# Designing an antibody Fv against an Aquisalinus monooxygenase

The target is an antibiotic biosynthesis monooxygenase from Aquisalinus.

Target sequence: MSFAVLYQWKVDPDRIADFRLAWRELTKGFIEECGGMGSRLHHTKDGWWAAYARWPDEESRDKARLSEAYVDASTVMKEVVLERRPEITMIITDDLLTQTHHGVE

Starting Fv: VH: QVQLQQPGAELVKPGASVKLSCKASGYTFTDYYMNWVKQRPGQGLEWIGNIYPYTGFTNYNEKFKRKATLTVDTSSSTAYMQLSSLTSDDSAVYYCVRLLDSKTLISYWGQGTLVTVSA VL: DIVMTQAAPSVSVTPGESVSISCRSSKSLADINGNSKVYWFLQRPGQSPQLLIYRVSKRASGVPDRFSGSGSGTAFTLRISRVEAEDVGVYYCLQRTQDTATFGAGTKLELK

Computed backbone of the complex, before any changes:
């Protein structure tokens, strides 16, 4: 639990529902098949969409990009994304993140 | 199926404010931008702004930044536009609009609210 | 701050003939994939606007194939072939770049 990535996208405003669905499906596939350790999707103050994703290591994340099992979700993501910022790769040094109250209670 | 319901008319005095409503039904209200459009009698369409109801994120045409305030009540699936400091230039029909449904390939327009600013 | 210009405030056409309506943007509307979000609407007298064309060239549901759209960059055109009486009204272009939108001033179609 030492690796994280920040992704940032500008999304077609008429296709945000398609983007969010595709993001959820792709993320579920990463967790189930590729060792992904969860992610959060955010709508930023400047109108972008950002995801913070955790991985066991960079190799696991890089292998996930080669997975064919999730082509449909990735294809939709590519259709609706207008711009990307460079991703930021990070090593987690301290983890004090708490559970949110938005989950199943 | 998809419907955007607006009151037919509002009569208001100069200098006052008015809050226009748009009740949405037949779709997941929070998933799609709601747009607002102005049309003065005998004139063209002007885009005022929009709001993404899930997050409350708004965008405005610069011309309307100090005139219009867009809000939502997600529990009632209702979008609102408040117009402030009304003048005769604000007399118009105001539409709420979903510009494109990517599955049905049509746009959805409310019937419009006629705002009349009169002393 | 994108301005959309419809240079012709009106056009007249003989029924059965073709007409083109132009729209120009103040800056390129092409995204990084080369796609543009340009829409065309028709407002018939006494009615709400109706979507005709989305994403430059794609017809909305129920729109006859005599309506077609084209263009790229800063210049966009709506073509109406075999014009009919029901085509009378005001035509608006709309740009929808990212989160904001802007209408052109409109072009009124009249029959000779």
């Amino acid at each position: 639990m030492s690796f994280a990535v920040l992704y940032q996208w500008k999304v077609d405003p008429d296709r945000i529902a398609d983007f969010r669905l595709a993001w959820r499906e792709l993320t579920k596939g990463f967790i189930e098949e590729c060792g992904g350790m969860g992610s959060r999707l955010h709508h930023t103050k400047d109108g972008w969409w950002a995801a913070y994703a955790r991985w066991p290591d960079e190799e696991s994340r890089d292998k996930a990009r080669l997975s064919e099992a999730y082509v449909d979700a990735s294809t939709v993501m590519k259709e609706v994304v207008l711009e990307r910022r460079p991703e930021i790769t990070m090593i987690i040094t301290d983890d004090l993140l708490t559970q949110t109250h938005h989950g199943v209670e | 199926q998809v419907q955007l319901q607006q009151p037919g008319a509002e009569l208001v005095k100069p200098g006052a404010s008015v809050k226009l409503s748009c009740k949405a039904s037949g779709y997941t209200f929070t998933d799609y931008y709601m747009n607002w459009v102005k049309q003065r009698p005998g004139q063209g369409l002007e885009w005022i702004g929009n709001i993404y109801p899930y997050t409350g994120f708004t965008n405005y045409n610069e011309k309307f930044k100090r005139k219009a305030t867009l809000t939502v009540d997600t529990s009632s699936s209702t979008a609102y536009m408040q117009l402030s400091s009304l003048t005769s230039d604000d007399s118009a029909v105001y539409y709420c609009v979903r510009l494109l449904d990517s599955k049905t390939l049509i746009s959805y327009w409310g019937q419009g609210t006629l705002v009349t600013v009169s002393a | 701050d994108i301005v959309m210009t419809q240079a012709a405030p009106s056009v007249s056409v003989t029924p059965g003939e073709s007409v083109s309506i132009s729209c120009r943007s103040s800056k390129s509307l092409a995204d990084i994939n080369g796609n543009s979000k340009v829409y065309w609407f028709l407002q018939r007298p006494g009615q709400s606007p109706q979507l005709l064309i989305y994403r430059v060239s794609k017809r909305a549901s129920g729109v006859p194939d005599r309506f077609s759209g084209s263009g790229s960059g800063t210049a966009f055109t709506l073509r109406i072939s075999r014009v009919e009486a029901e085509d009378v009204g005001v035509y608006y272009c709309l740009q929808r770049t990212q989160d904001t939108a802007t209408f052109g001033a409109g072009t009124k179609l009249e029959l000779k």

The target's site includes a charged stretch from K10 to R20, a patch where I16 joins H43 and W49, and a segment from K78 to R84. Numbering is sequential along each chain, not an antibody scheme. All structures and outcomes here are computed, so read every binding effect as a prediction. Each step makes replacements in the running best, initially the starting Fv, and only improvements carry forward.

## Heavy-chain Y32G+Y52I, light-chain Q98F+D99N

Q: Is heavy-chain Y32G+Y52I with light-chain Q98F+D99N a gain, a loss or neutral for binding?

A: A large predicted loss. Heavy-chain G32 gives up packing against target A17, and I52 keeps the tyrosine's packing partners but not its hydrogen bond to target R20. Light-chain F98 trades a hydrogen bond to target E83 for more packing, while N99 loses the salt bridge to target K10. The missing polar contacts may explain the drop, but no replacement can be singled out.

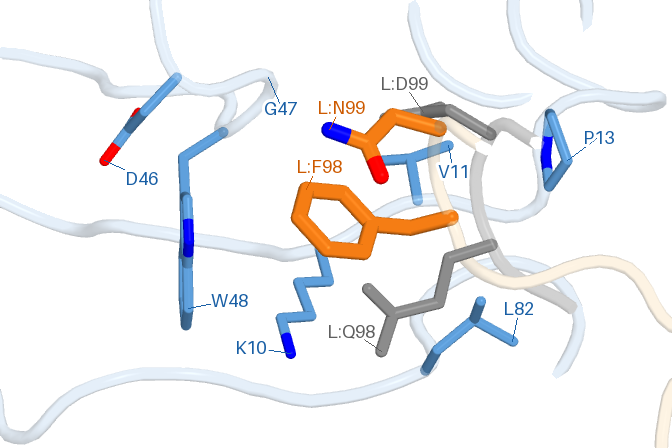
Light-chain Q98F+D99N near target K10, D46, G47 and W48, with old side chains gray, new ones orange and target residues blue. Throughout, dashed lines are the polar contacts of just the one model drawn; the text follows the consensus of the predictions, so the two can differ.

## Light-chain I32T

Q: What is the expected binding outcome of light-chain I32T?

A: Binding is expected to be about the same, so isoleucine stays. It rests against target L82 and E83, whereas threonine hydrogen-bonds to the L82 backbone, apparently an even trade.

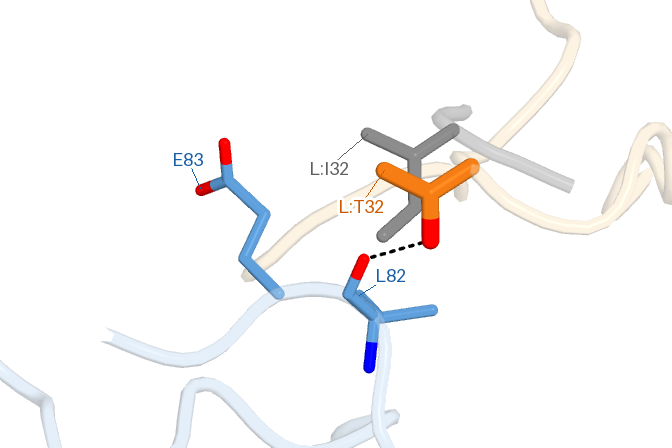
Light-chain I32T beside target L82 and E83.

## Light-chain Y39K

Q: Should light-chain Y39K be avoided?

A: No, it boosts predicted binding and joins the running best. Tyrosine's hydrogen bond to target D14 becomes a salt bridge, and lysine's positive charge likely suits that carboxylate better. A close approach between two positive charges, light-chain R55 and target R15, also disappears.

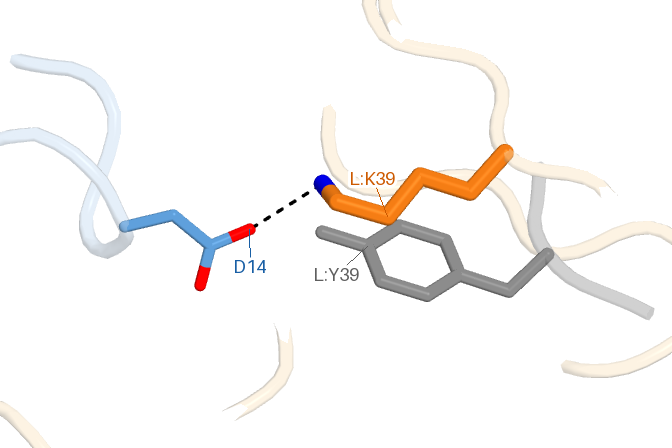
Light-chain Y39K beside target D14.

## Heavy-chain Y52L

Q: True or false: heavy-chain Y52L strengthens predicted binding?

A: False; modelled binding gets weaker. Tyrosine lies against target I16, H43 and W49 and hydrogen-bonds to R20. Leucine, shorter and without a hydroxyl, reaches only W49.

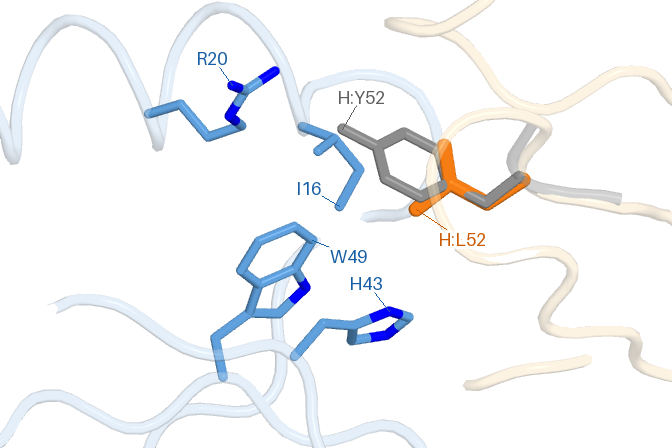
Heavy-chain Y52L among target I16, R20, H43 and W49.

## Heavy-chain D31Y

Q: What consequence is predicted for target engagement with heavy-chain D31Y?

A: Much weaker engagement is expected. Aspartate forms a salt bridge with target R20, while tyrosine merely leans against it. This lone replacement suggests that the charge pairing is worth far more than added bulk.

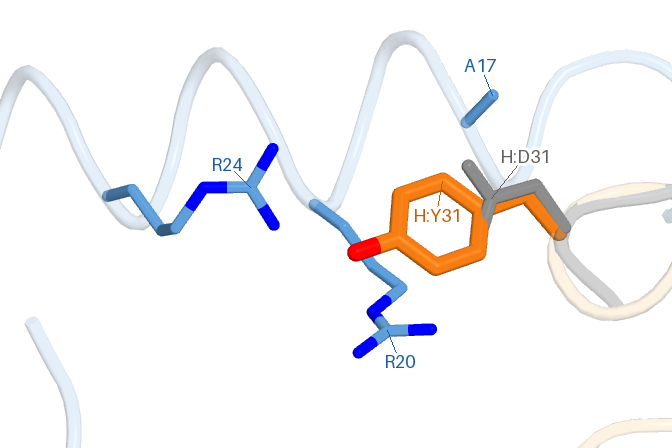
Heavy-chain D31Y near target A17, R20 and R24.

## Heavy-chain Y32W+Y52Q+L100P, light-chain D99W

Q: Would one expect heavy-chain Y32W+Y52Q+L100P with light-chain D99W to bind less well than the running best?

A: Yes, far weaker binding is expected. The replaced residues supply packing at target A17, contacts around W49 and R20, and the K10 salt bridge; heavy-chain L100 only grazes the target. The variant cannot be placed reliably, so its contacts and the cause of the loss remain unclear.

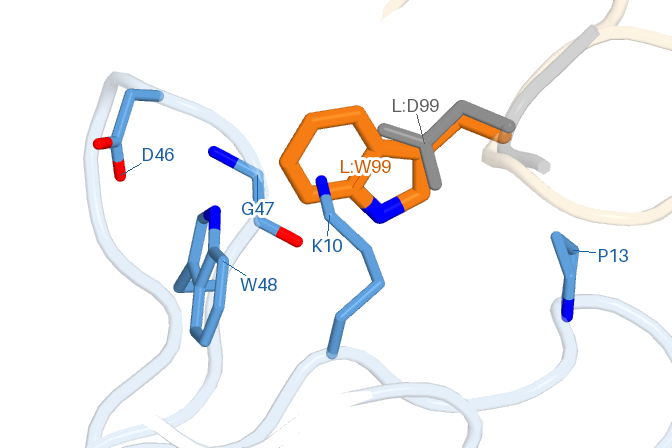
Light-chain D99W, overlaid on the earlier design's pose, near target K10, D46 and W48.

## Light-chain I32D+R96N

Q: Does light-chain I32D+R96N count as a gain, a loss or neutral?

A: A predicted gain, and both replacements carry forward. Light-chain D32 keeps the backbone hydrogen bond with target L82 and adds a hydrogen bond to the R84 backbone. Light-chain N96 hydrogen-bonds to target D14, where arginine made a salt bridge and also touched P13. With light-chain K39 already paired to that aspartate, the arginine may be surplus, though neither replacement is tested alone.

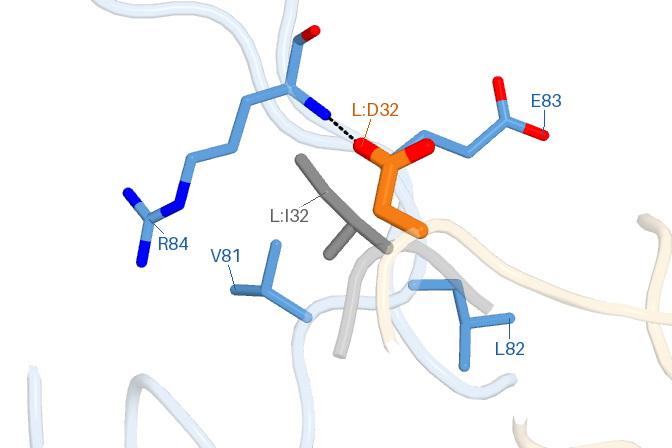
Light-chain I32D alongside target V81, L82, E83 and R84.

## Light-chain D32I+N96K

Q: What binding outcome is expected from light-chain D32I+N96K?

A: Greatly diminished binding is expected. Light-chain I32 still packs but loses the hydrogen bond to the target R84 backbone, while light-chain K96 restores a salt bridge to target D14. The lost bond or crowded positive charges could be responsible; an extra salt bridge evidently guarantees nothing.

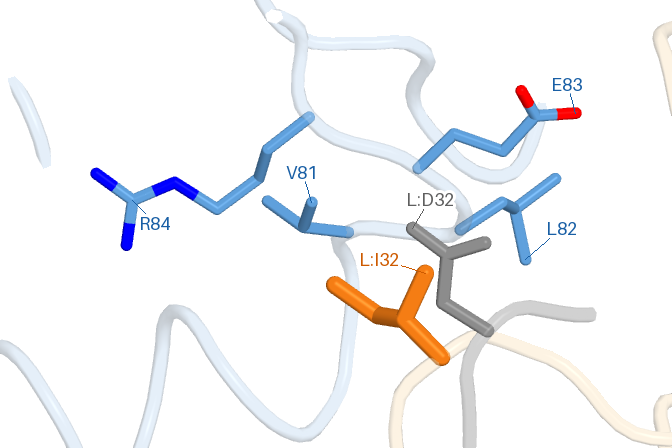
Light-chain D32I alongside target V81, L82, E83 and R84.

## Heavy-chain Y52K, light-chain D99N

Q: Should heavy-chain Y52K with light-chain D99N be avoided?

A: Yes, predicted binding drops sharply. The pair removes the ring covering target I16, H43 and W49 and the charge that partners K10. No dependable arrangement of the complex emerges, so the new contacts are unknown.

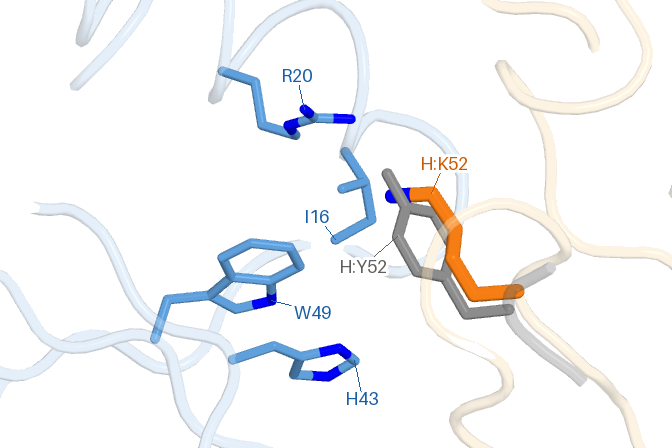
Heavy-chain Y52K, overlaid on the earlier design's pose, near target I16, R20, H43 and W49.

## Heavy-chain F57K

Q: True or false: heavy-chain F57K strengthens predicted binding?

A: False; computed binding weakens. Phenylalanine spans target H43, K45, D46 and G47. Lysine touches only H43 and K45 and forms no salt bridge with D46, suggesting that this surface prefers a flat ring.

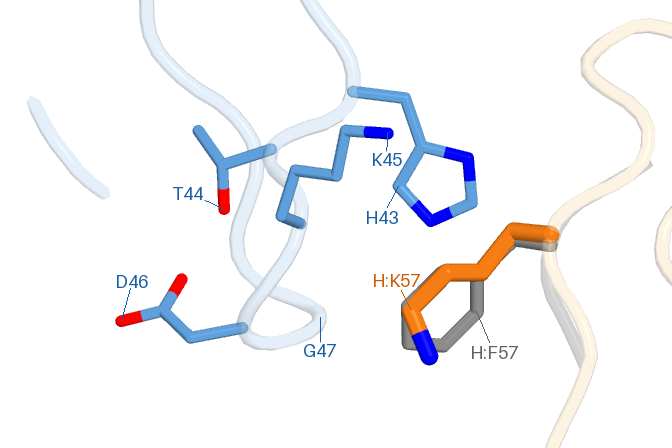
Heavy-chain F57K beside target H43 through G47.

## Heavy-chain Y54G+L100Y+L105G, light-chain A30L

Q: How is heavy-chain Y54G+L100Y+L105G with light-chain A30L predicted to affect engagement?

A: Stronger engagement is predicted, and the whole set carries forward. Heavy-chain Y100 extends leucine's contact with target D14 to R15, while heavy-chain G54 gives up packing against target R20. Heavy-chain 105 and light-chain 30 have no lasting target contact before or after. Elsewhere, light-chain N33 gains a hydrogen bond to the target K78 backbone, and light-chain R55 a salt bridge to target E79. Credit belongs to the combination.

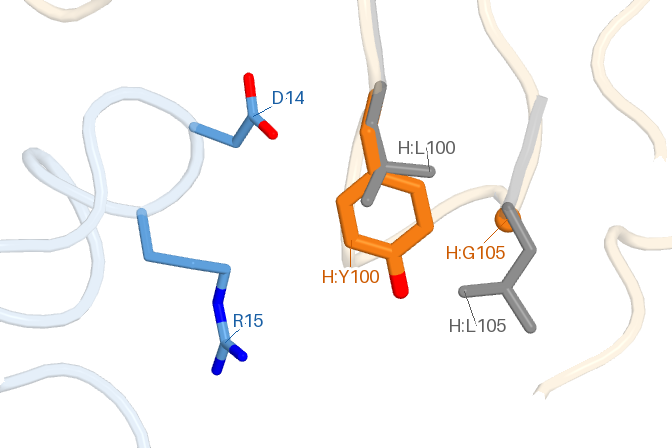
Heavy-chain L100Y+L105G with target D14 and R15.

## Heavy-chain Y52W+Y100F

Q: Is heavy-chain Y52W+Y100F expected to bind less well than the running best?

A: Yes, predicted binding is much weaker. Heavy-chain W52 still covers target I16, H43 and W49 but loses the R20 hydrogen bond. Heavy-chain F100 keeps target D14 and loses R15. Both positions stay aromatic, so the missing hydroxyls or tryptophan's bulk may be at fault.

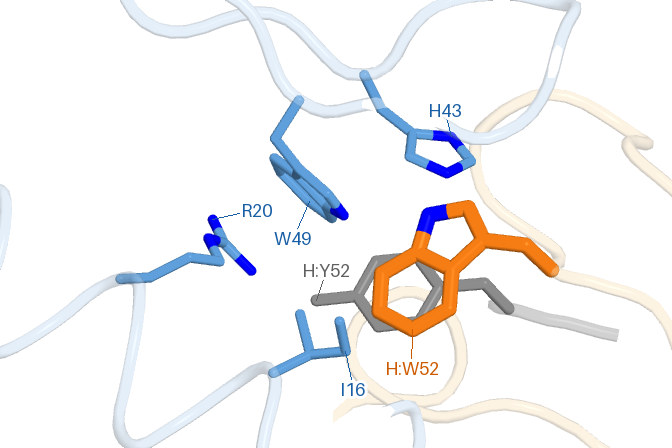
Heavy-chain Y52W among target I16, R20, H43 and W49.

## Heavy-chain D31N+S102Y

Q: Is heavy-chain D31N+S102Y a gain, a loss or neutral?

A: A predicted loss. Heavy-chain N31 touches target A17 but reduces the R20 salt bridge to a hydrogen bond. Heavy-chain Y102 stays against target R15 but lacks serine's hydrogen bond to D18. Either change could contribute.

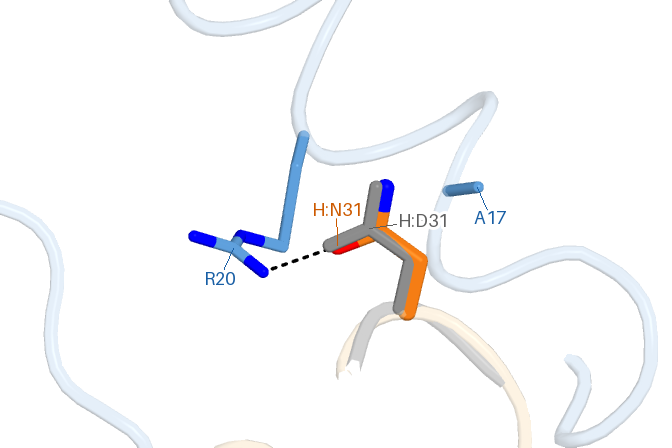
Heavy-chain D31N beside target A17 and R20.

## Light-chain Q98R

Q: What is the expected binding outcome of light-chain Q98R?

A: Little change in binding is predicted, so glutamine stays. It only brushes target P13, and arginine skims P13 and E83 without forming a salt bridge. The position seems peripheral in this design.

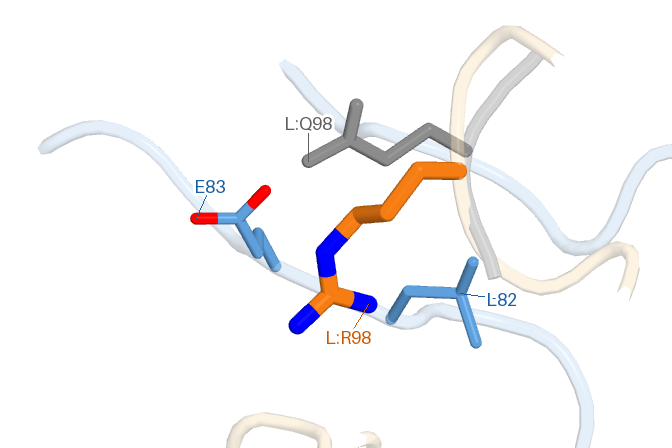
Light-chain Q98R near target L82 and E83.

## Heavy-chain Y32A, light-chain N96L

Q: Should heavy-chain Y32A with light-chain N96L be avoided?

A: Yes, modelled binding drops. Heavy-chain A32 no longer reaches target A17, and light-chain L96 swaps a hydrogen bond to target D14 for contact with P13. The new packing apparently cannot cover the combined cost.

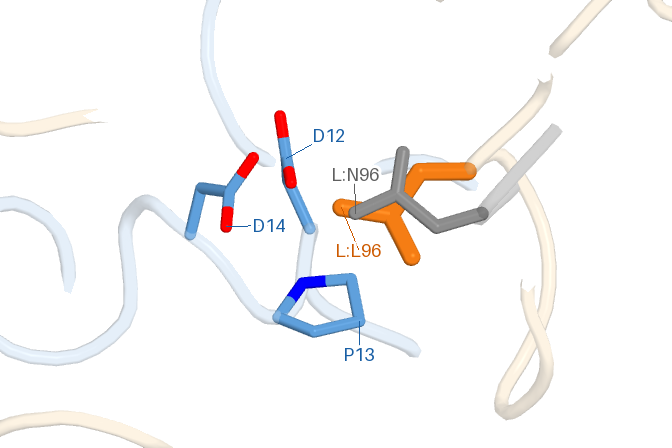
Light-chain N96L near target D12, P13 and D14.

## Heavy-chain Y100L, light-chain K37R

Q: True or false: heavy-chain Y100L with light-chain K37R strengthens predicted binding?

A: False; predicted binding is essentially unchanged, and neither is kept. Heavy-chain L100 keeps target D14 but loses R15. Light-chain R37 pairs with target D12 alone, where lysine also reaches D14. These losses do not explain the even result, which cautions against crediting heavy-chain Y100 alone for the earlier gain.

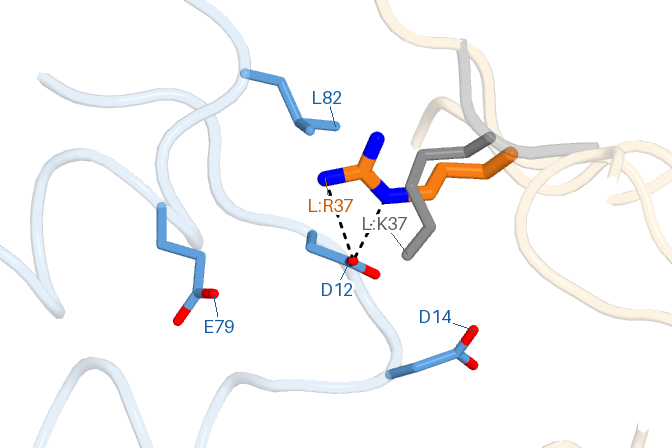
Light-chain K37R among target D12, D14, E79 and L82.

## Heavy-chain Y52D

Q: What does the prediction say about target engagement with heavy-chain Y52D?

A: Far weaker engagement is expected. Aspartate hydrogen-bonds to target H43 but loses tyrosine's packing against I16, H43 and W49 and its bond to R20. It seems too short and polar for this patch.

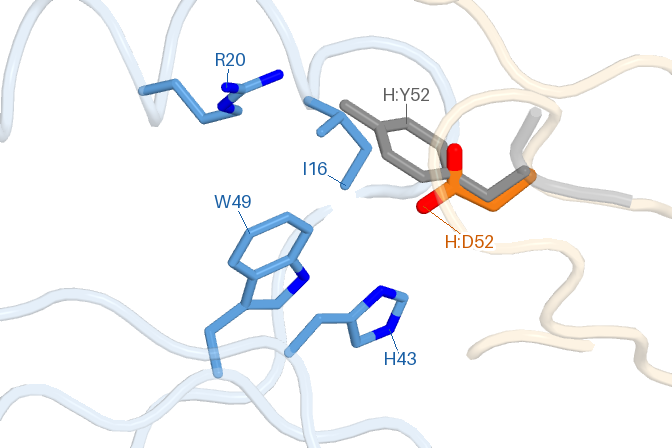
Heavy-chain Y52D among target I16, R20, H43 and W49.

## The final design and what the target wants

The overall best carries heavy-chain Y54G+L100Y+L105G and light-chain A30L+I32D+Y39K+R96N, and is predicted to bind far better than the start.

Final Fv: VH: QVQLQQPGAELVKPGASVKLSCKASGYTFTDYYMNWVKQRPGQGLEWIGNIYPGTGFTNYNEKFKRKATLTVDTSSSTAYMQLSSLTSDDSAVYYCVRLYDSKTGISYWGQGTLVTVSA VL: DIVMTQAAPSVSVTPGESVSISCRSSKSLLDDNGNSKVKWFLQRPGQSPQLLIYRVSKRASGVPDRFSGSGSGTAFTLRISRVEAEDVGVYYCLQNTQDTATFGAGTKLELK

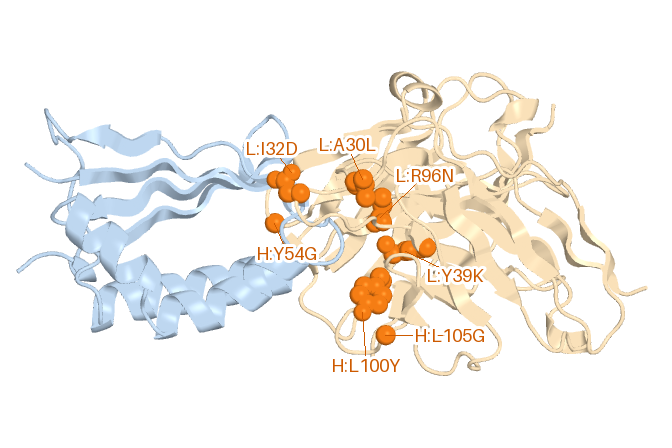
The final complex, with the target pale blue, the binder pale orange and side chains that differ from the start as orange spheres.

The predictions favor an acid at heavy-chain 31 for target R20, and a flat ring at heavy-chain 57 for the target's H43 to G47 stretch. At heavy-chain 52 they favor tyrosine, which both covers the target's I16, H43 and W49 patch and hydrogen-bonds to R20; every variant replacing it fares worse.

Around target D12 and D14, they favor lysine at light-chain 39, accompanied by a positive side chain at 37 and a small, neutral hydrogen-bonding one at 96. That last preference comes paired with light-chain D32, which bonds to the target backbone at L82 and R84. Light-chain D99 seems worth keeping for target K10, though it is never replaced alone.

The predictions argue against trading these polar contacts for bulk, stripping the rings from heavy-chain 52 or 57, and assuming that one more positive charge near target D14 will help.